Student: The target is dihydroorotate dehydrogenase from Alphaproteobacteria.

Target sequence: MSDKIYKICLIQEWQSACITGIYKGSQVDLEDGFIHFSTQQQLSATAKKHFHGQKNLILVEFDTKNVSLTWEPSRGGELFPHLYQELPISGSEKTWLLTLDENNAPVLPF

Starting nanobody: DVQLVESGGGLVQPGGSLRLSCAASESIFRYNLLAWYRQGPGEQRELVAVILDNGIANYADSVKGRFTISRDNAKNMVYLLMSNLRPEDTAVYYCNRVNGEPWGQGTQVTVSS

Predicted structure:
Amino acid sequence: MSDKIYKICLIQEWQSACITGIYKGSQVDLEDGFIHFSTQQQLSATAKKHFHGQKNLILVEFDTKNVSLTWEPSRGGELFPHLYQELPISGSEKTWLLTLDENNAPVLPF
Amino acid sequence: DVQLVESGGGLVQPGGSLRLSCAASESIFRYNLLAWYRQGPGEQRELVAVILDNGIANYADSVKGRFTISRDNAKNMVYLLMSNLRPEDTAVYYCNRVNGEPWGQGTQVTVSS
């Protein structure tokens, strides 16, 4: 298992969470009832599939030991890390401002 | 090495202004999100302003419209311009990256008549 997980979120949502101390999730996270994360290997597909053309994104890194994750299969059987609670920002580590490439896909730092 | 040196605090009357400065090591300035925090007597340290390396900023509601965070990445400096100060702004002010360690000594701001 990866020792790091990642969240792509709107800059304003993350900055607000830093002020309050708690990230509550994106609109999709709230609708699904848990916060979606990605491993590093899953990020490229997640960014292309779900964040195409979106500006004002930040990528946030967490250590898996600091987050109470449940690993659940998608329809294709691949395990994804999910959090069934609000996310304290105190466990976050590195952040990166994401820009879009010429194909309107988010540019990852890896 | 990680060093944080806050300065610019002092005693000021209500309605006054102060400009805080933070000199930080380059290792701190690699992080996209930098912040000012404050800690009042008997209180927990709270984040009051946050800024990205491209200048996008956000503020706690208690200081919005009165405080302005800025950064100079070439000089490794973060600033907090505080205007229309109130007694409840009295605190030790700290700069850091978000979730950063260690902390500097901070700079005391006292708002009193």

Tutor: Every structure and binding outcome we discuss is a computational prediction, not a measurement.

Student: Numbering sequentially along each chain, what does Asn32Pro in the nanobody's CDR1 do?

Tutor: It is predicted to be damaging. Asn32 only grazes the target's Thr95, Trp96 and Leu97. Proline rests against Thr95, and the binder's Leu33 gains contact with target Gln15, but the binder's Ile56 loses target Ile11. The rigid ring may shift the neighboring loops unfavorably. We keep the starting design.

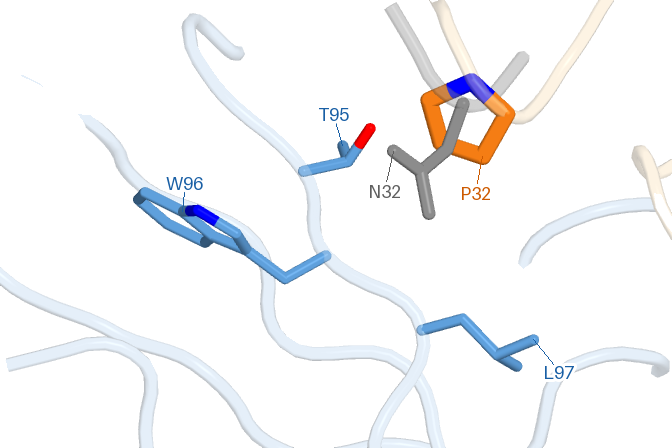
Asn32Pro near target Thr95, Trp96 and Leu97, with the old side chain gray, the new one orange and target residues blue. Each close-up shows one of several predicted models, with close polar atoms joined by dashes; only those that persist from model to model count as bonds in the text.

Student: How about Leu33Ile in CDR1 with Ala57Gly in CDR2?

Tutor: That candidate is a far poorer predicted binder. In the starting design, Leu33 lies against target Ile58, and Ala57 skims target Gln15. The variant has no reliable modelled placement, and this pair alone cannot tell us which substitution is responsible.

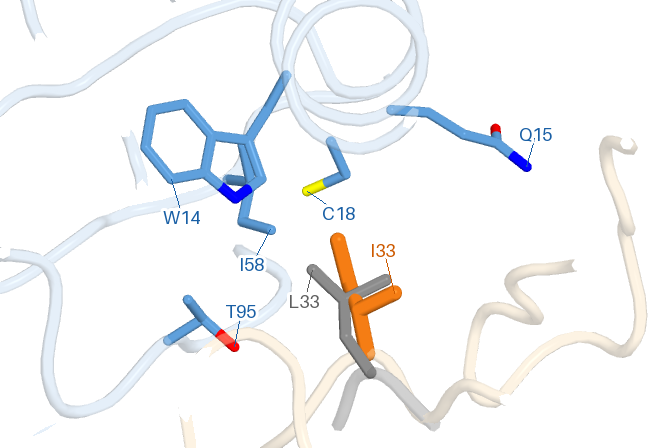
Leu33Ile with target Trp14, Gln15, Cys18, Ile58 and Thr95.

Student: And Leu33Asn by itself?

Tutor: It is expected to reduce affinity sharply, and again the binding position is uncertain. Asparagine is close to leucine in size but polar, so it probably makes a poor partner for the hydrocarbon side chain of target Ile58.

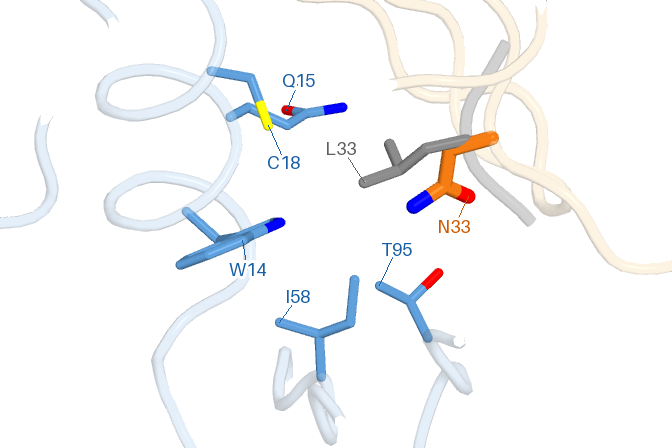
Leu33Asn laid onto the earlier design's pose, with target Trp14, Gln15, Cys18, Ile58 and Thr95.

Student: What does Leu33Ile do alone?

Tutor: It is predicted to be very harmful, with no dependable complex, even without Ala57Gly. Isoleucine is as hydrophobic as leucine but branches closer to the backbone. I infer that the site beside target Ile58 needs leucine's shape as well as its nonpolar character.

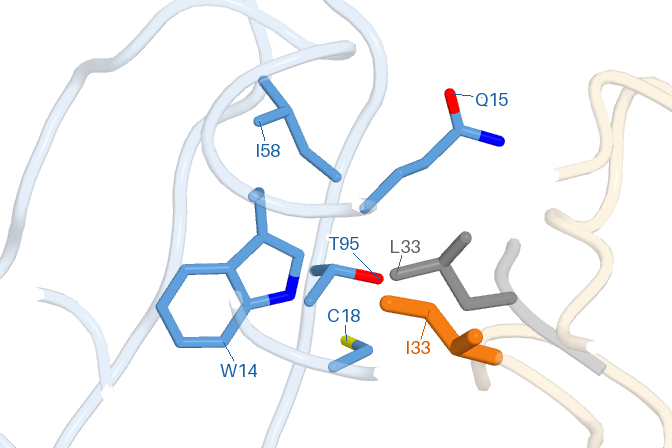
Leu33Ile beside target Trp14, Gln15, Cys18, Ile58 and Thr95.

Student: What happens with Leu52Ala in CDR2?

Tutor: This is predicted to be strongly advantageous. Leu52 contacts target Ile11, while alanine touches both Ile11 and Leu97. The binder's Asn32 now hydrogen-bonds to the backbone of target Thr95 and meets Leu97, and its Ile56 reaches target Gln12, although its Asn99 loses target Ser90. A smaller side chain may let the loops settle closer. This becomes the best design so far.

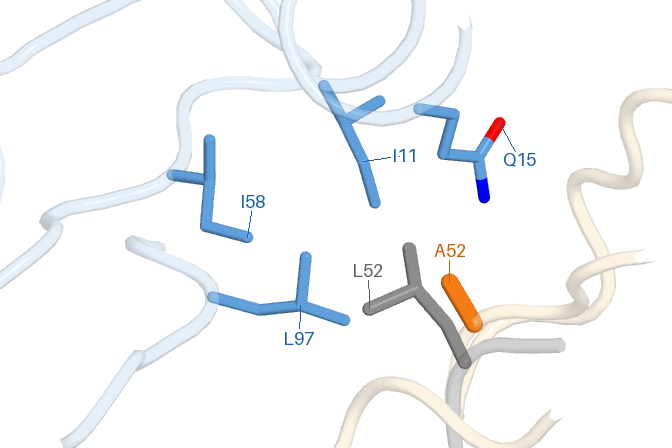
Leu52Ala among target Ile11, Gln15, Ile58 and Leu97.

Student: Building on that, what about Leu33Lys with Ile56Ala in CDR2?

Tutor: Predicted binding is much weaker, and the nanobody cannot be placed with confidence. Before the change, Leu33 touches target Ile11 and Ile58, while Ile56 contacts target Ile11, Gln12 and Asn56. Putting a charge between isoleucines could be costly, as could trimming Ile56, but their effects are not separated.

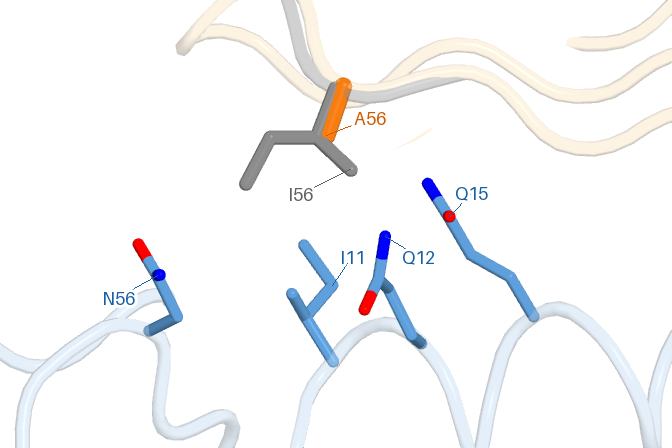
Ile56Ala laid onto the earlier design's pose, with target Ile11, Gln12, Gln15 and Asn56.

Student: And Val50Tyr with Asn58Leu, both in CDR2?

Tutor: Together they are expected to reduce affinity greatly, leaving no convincing binding mode. Val50 sits against target Gln15, and Asn58 touches target Gln15 and Ile19 while hydrogen-bonding to Ser16. Tyrosine may crowd this helix, and leucine's side chain cannot make that bond. Either could matter.

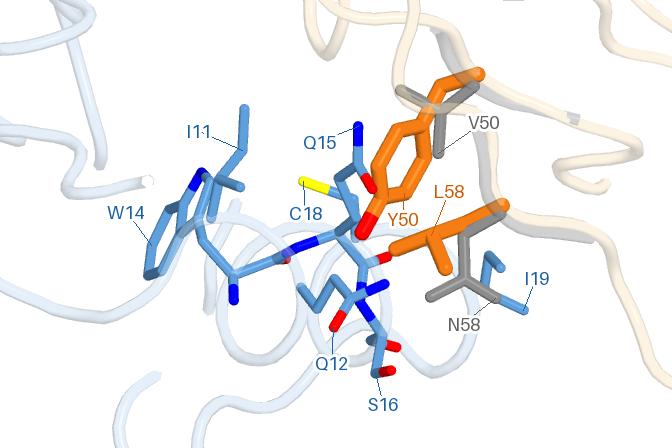
Asn58Leu and Val50Tyr laid onto the earlier design's pose, with target Gln15, Ser16, Cys18 and Ile19.

Student: How does Val50Leu fare?

Tutor: It is predicted to be tolerated, without a clear gain. Leucine keeps target Gln15 and adds Cys18 and Ile19. However, the binder's framework Leu47 loses Ile19, and its Asn32 loses the Thr95 backbone bond and the Leu97 contact. The gains and losses may cancel, so Val50 stays.

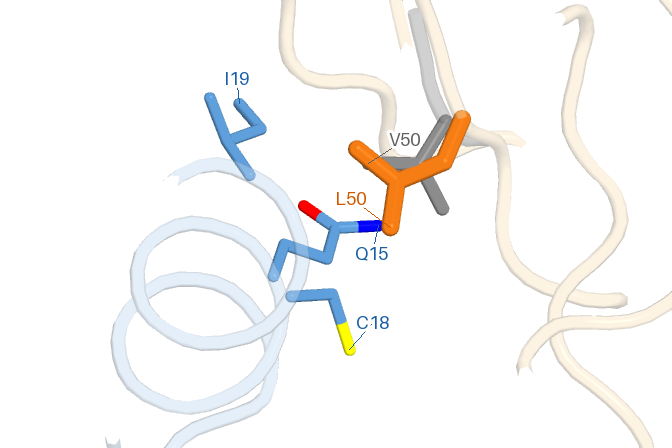
Val50Leu facing target Gln15, Cys18 and Ile19.

Student: What about Asp53Ile in CDR2?

Tutor: That gives a much better predicted binder. Aspartate hardly reaches target Leu97, whereas isoleucine nestles against it, plausibly because a nonpolar side chain suits leucine better than a charged one does. Elsewhere, the binder's Val50 gains target Ile19, its Asn58 hydrogen-bonds to Gln12, and its Asn99 regains Ser90. The binder's Ala52 loses Ile11 and its Asn32 loses the Thr95 backbone bond. The best design so far now carries Leu52Ala and Asp53Ile.

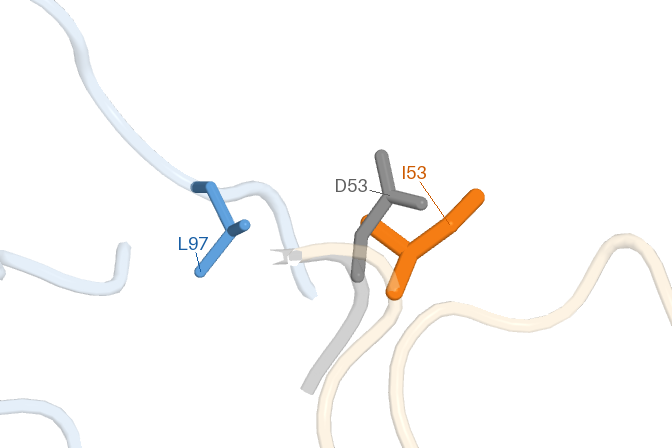
Asp53Ile next to target Leu97.

Student: Suppose we add Leu33Asn together with Asn99Gln in CDR3?

Tutor: The pair is predicted to be severely damaging, and no trustworthy arrangement emerges. Asn99 normally hydrogen-bonds to the backbone of target Ile89 and Ser92, and to Ser92's side chain. Glutamine retains an amide for such bonds. Leu33Asn, which makes the partner of target Ile58 polar, is the likelier cause, given its earlier result alone.

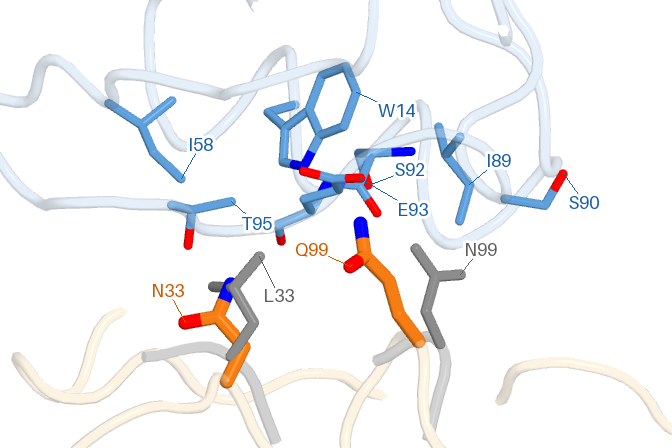
Asn99Gln and Leu33Asn laid onto the earlier design's pose, with target Trp14, Ile58, Ile89, Ser90 and Ser92.

Student: What is the effect of Asn58Lys?

Tutor: It is predicted to be harmless, though no improvement. Asparagine's hydrogen bonds to target Gln12 and Ser16 disappear, but lysine lies along Gln12, Gln15 and Ile19. Its long aliphatic stem may compensate, which suggests those bonds are dispensable. We retain Asn58.

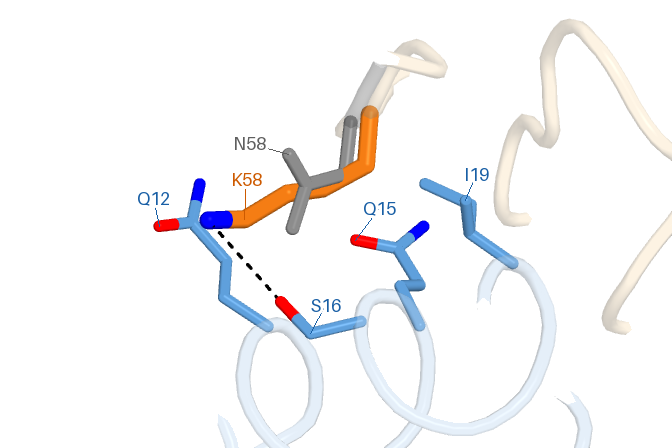
Asn58Lys with target Gln12, Gln15, Ser16 and Ile19.

Student: And Val50Gln with Ile56Leu?

Tutor: This candidate is a substantially poorer predicted binder. Gln50 gains a hydrogen bond to the backbone of target Gln15 but gives up Ile19. Leu56 keeps target Ile11 and its own backbone bond to Gln15, yet loses Gln12 and Asn56. The binder's Asn58 also loses Ile19 and its bonds to Gln12 and Ser16. A looser fit along the helix may outweigh the new bond, though neither substitution is isolated.

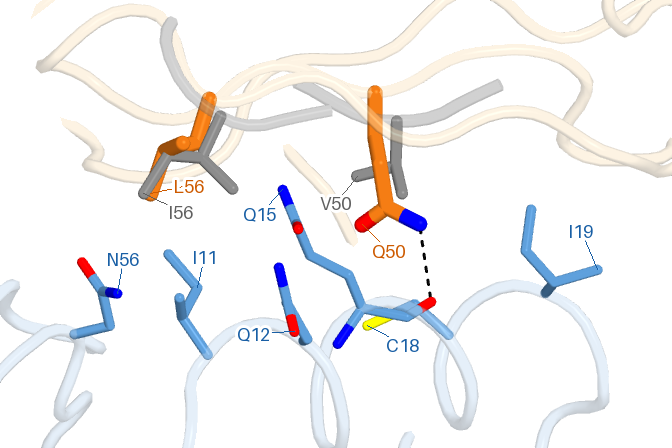
Ile56Leu and Val50Gln with target Ile11, Gln12, Gln15, Ile19 and Asn56.

Student: How about Asn32Asp with Tyr59Phe in CDR2?

Tutor: Expected affinity is essentially unchanged. Asp32 keeps target Leu97 but drops the hydrogen bond Asn32 makes to Thr95. Phe59, like tyrosine, only brushes target Ile19. The binder's Asn58 loses its bond to Gln12, and its Asn99 loses the one to Ser92's backbone. These bonds seem to contribute little here, and neither substitution is kept.

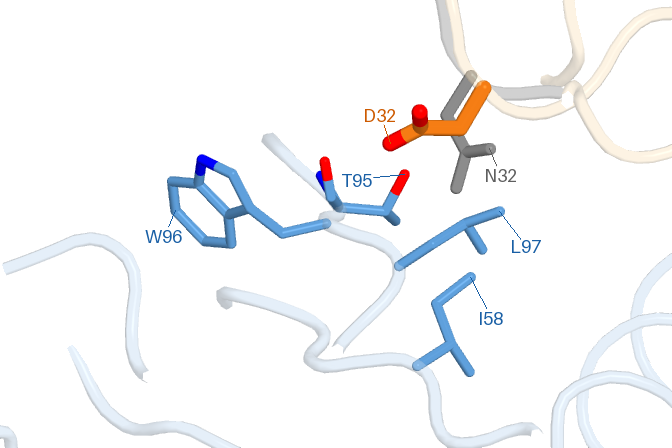
Asn32Asp near target Ile58, Thr95, Trp96 and Leu97.

Student: What do Ile56Ser and Asn99Trp do together?

Tutor: They are predicted to be highly harmful. Ser56 keeps the backbone bond to target Gln15 but loses Ile11, Gln12 and Asn56. Trp99 still touches target Ile89 and Ser90, but makes none of asparagine's hydrogen bonds. The binder's Val50 also loses target Ile19, while its Ala52 gains Leu97.

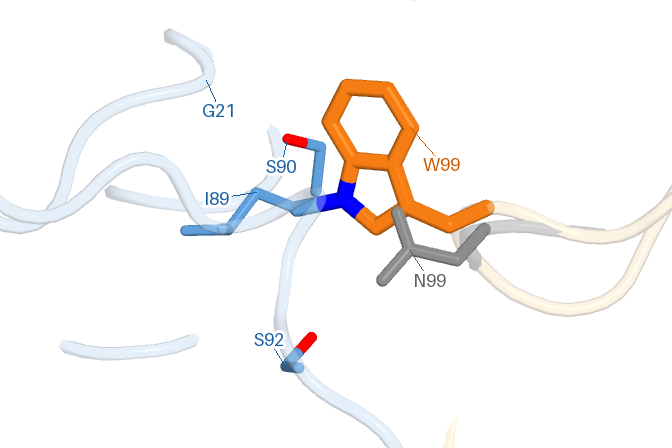
Asn99Trp with target Gly21, Ile89, Ser90 and Ser92.

Student: And Ile56Ser alone?

Tutor: That is predicted to be tolerated, about level with the best design so far, which stays. Serine sheds the same side-chain contacts and keeps the backbone bond to target Gln15, and the binder's Ala52 again meets Leu97. This points to Trp99 as the main problem in the pair, probably through its bulk or the lost hydrogen bonds.

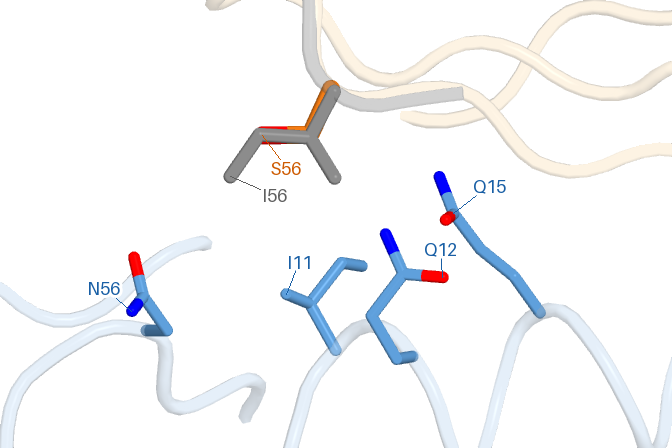
Ile56Ser with target Ile11, Gln12, Gln15 and Asn56.

Student: What about Asn99Gln on its own?

Tutor: It is predicted to be harmless, with no real benefit, so Asn99 remains. Glutamine preserves the bonds to target Ile89 and Ser92 and adds one to Ser90's backbone. The binder's Ala52 gains target Leu97, while its Asn58 loses the Gln12 bond. Either amide appears to suit this site, which further implicates Leu33Asn in the earlier pair.

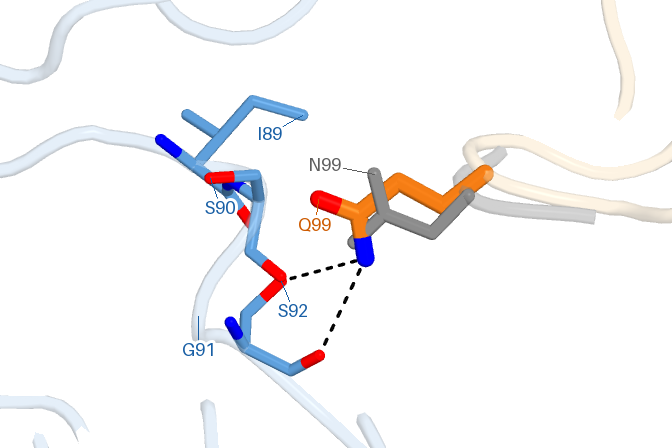
Asn99Gln with target Ile89, Ser90, Gly91 and Ser92.

Student: How does Asn32Pro with Val50Ile fare?

Tutor: The combination is expected to enhance affinity, and we keep both. Ile50 adds target Cys18 to valine's contacts with Gln15 and Ile19. Pro32 stays against target Leu97 without the Thr95 hydrogen bond. The binder's Asn58 loses its Gln12 bond, and its Asn99 loses side-chain packing with Ile89. Fuller coverage of the helix may help, but neither substitution can take sole credit. Proline's earlier unfavorable prediction comes from a different background.

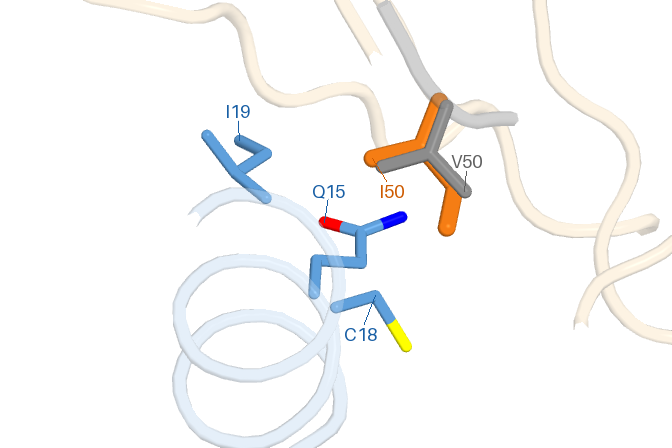
Val50Ile facing target Gln15, Cys18 and Ile19.

Student: Which design comes out best overall?

Tutor: The one carrying Asn32Pro, Val50Ile, Leu52Ala and Asp53Ile. It is a far better predicted binder than the start, with a confidently modelled interface.

Final sequence: DVQLVESGGGLVQPGGSLRLSCAASESIFRYPLLAWYRQGPGEQRELVAIIAINGIANYADSVKGRFTISRDNAKNMVYLLMSNLRPEDTAVYYCNRVNGEPWGQGTQVTVSS

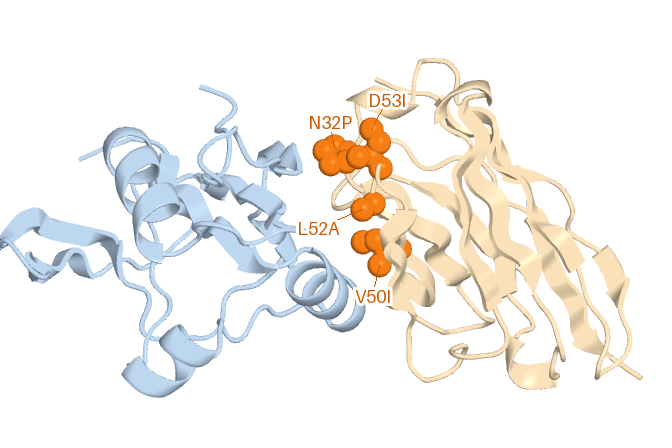
The whole final complex, with the target pale blue, the binder pale orange and side chains that differ from the start as orange spheres.

Student: So what does this target want from a binder?

Tutor: The predictions favor nonpolar coverage of its helix and neighboring strands. On the binder, that means Leu33 against target Ile58, a medium-sized aliphatic residue at 50 facing Gln15, Cys18 and Ile19, and support from Leu47 and Val98 around Cys18. The largest predicted gains come from small alanine at binder position 52 and hydrophobic isoleucine at 53, beside target Leu97, which Pro32 and Asn54 also touch.

For polar contacts, they favor asparagine or glutamine at binder position 99, bonding to the target's Ile89 to Ser92 stretch. Binder position 56 accepts isoleucine or serine, both keeping a backbone bond to target Gln15, and 58 accepts asparagine or lysine.

They argue against replacing Leu33, even with isoleucine, restoring bulk at 52 or aspartate at 53, and putting tryptophan at 99. Tyrosine and glutamine at 50 also warrant caution, although that evidence comes only from paired substitutions.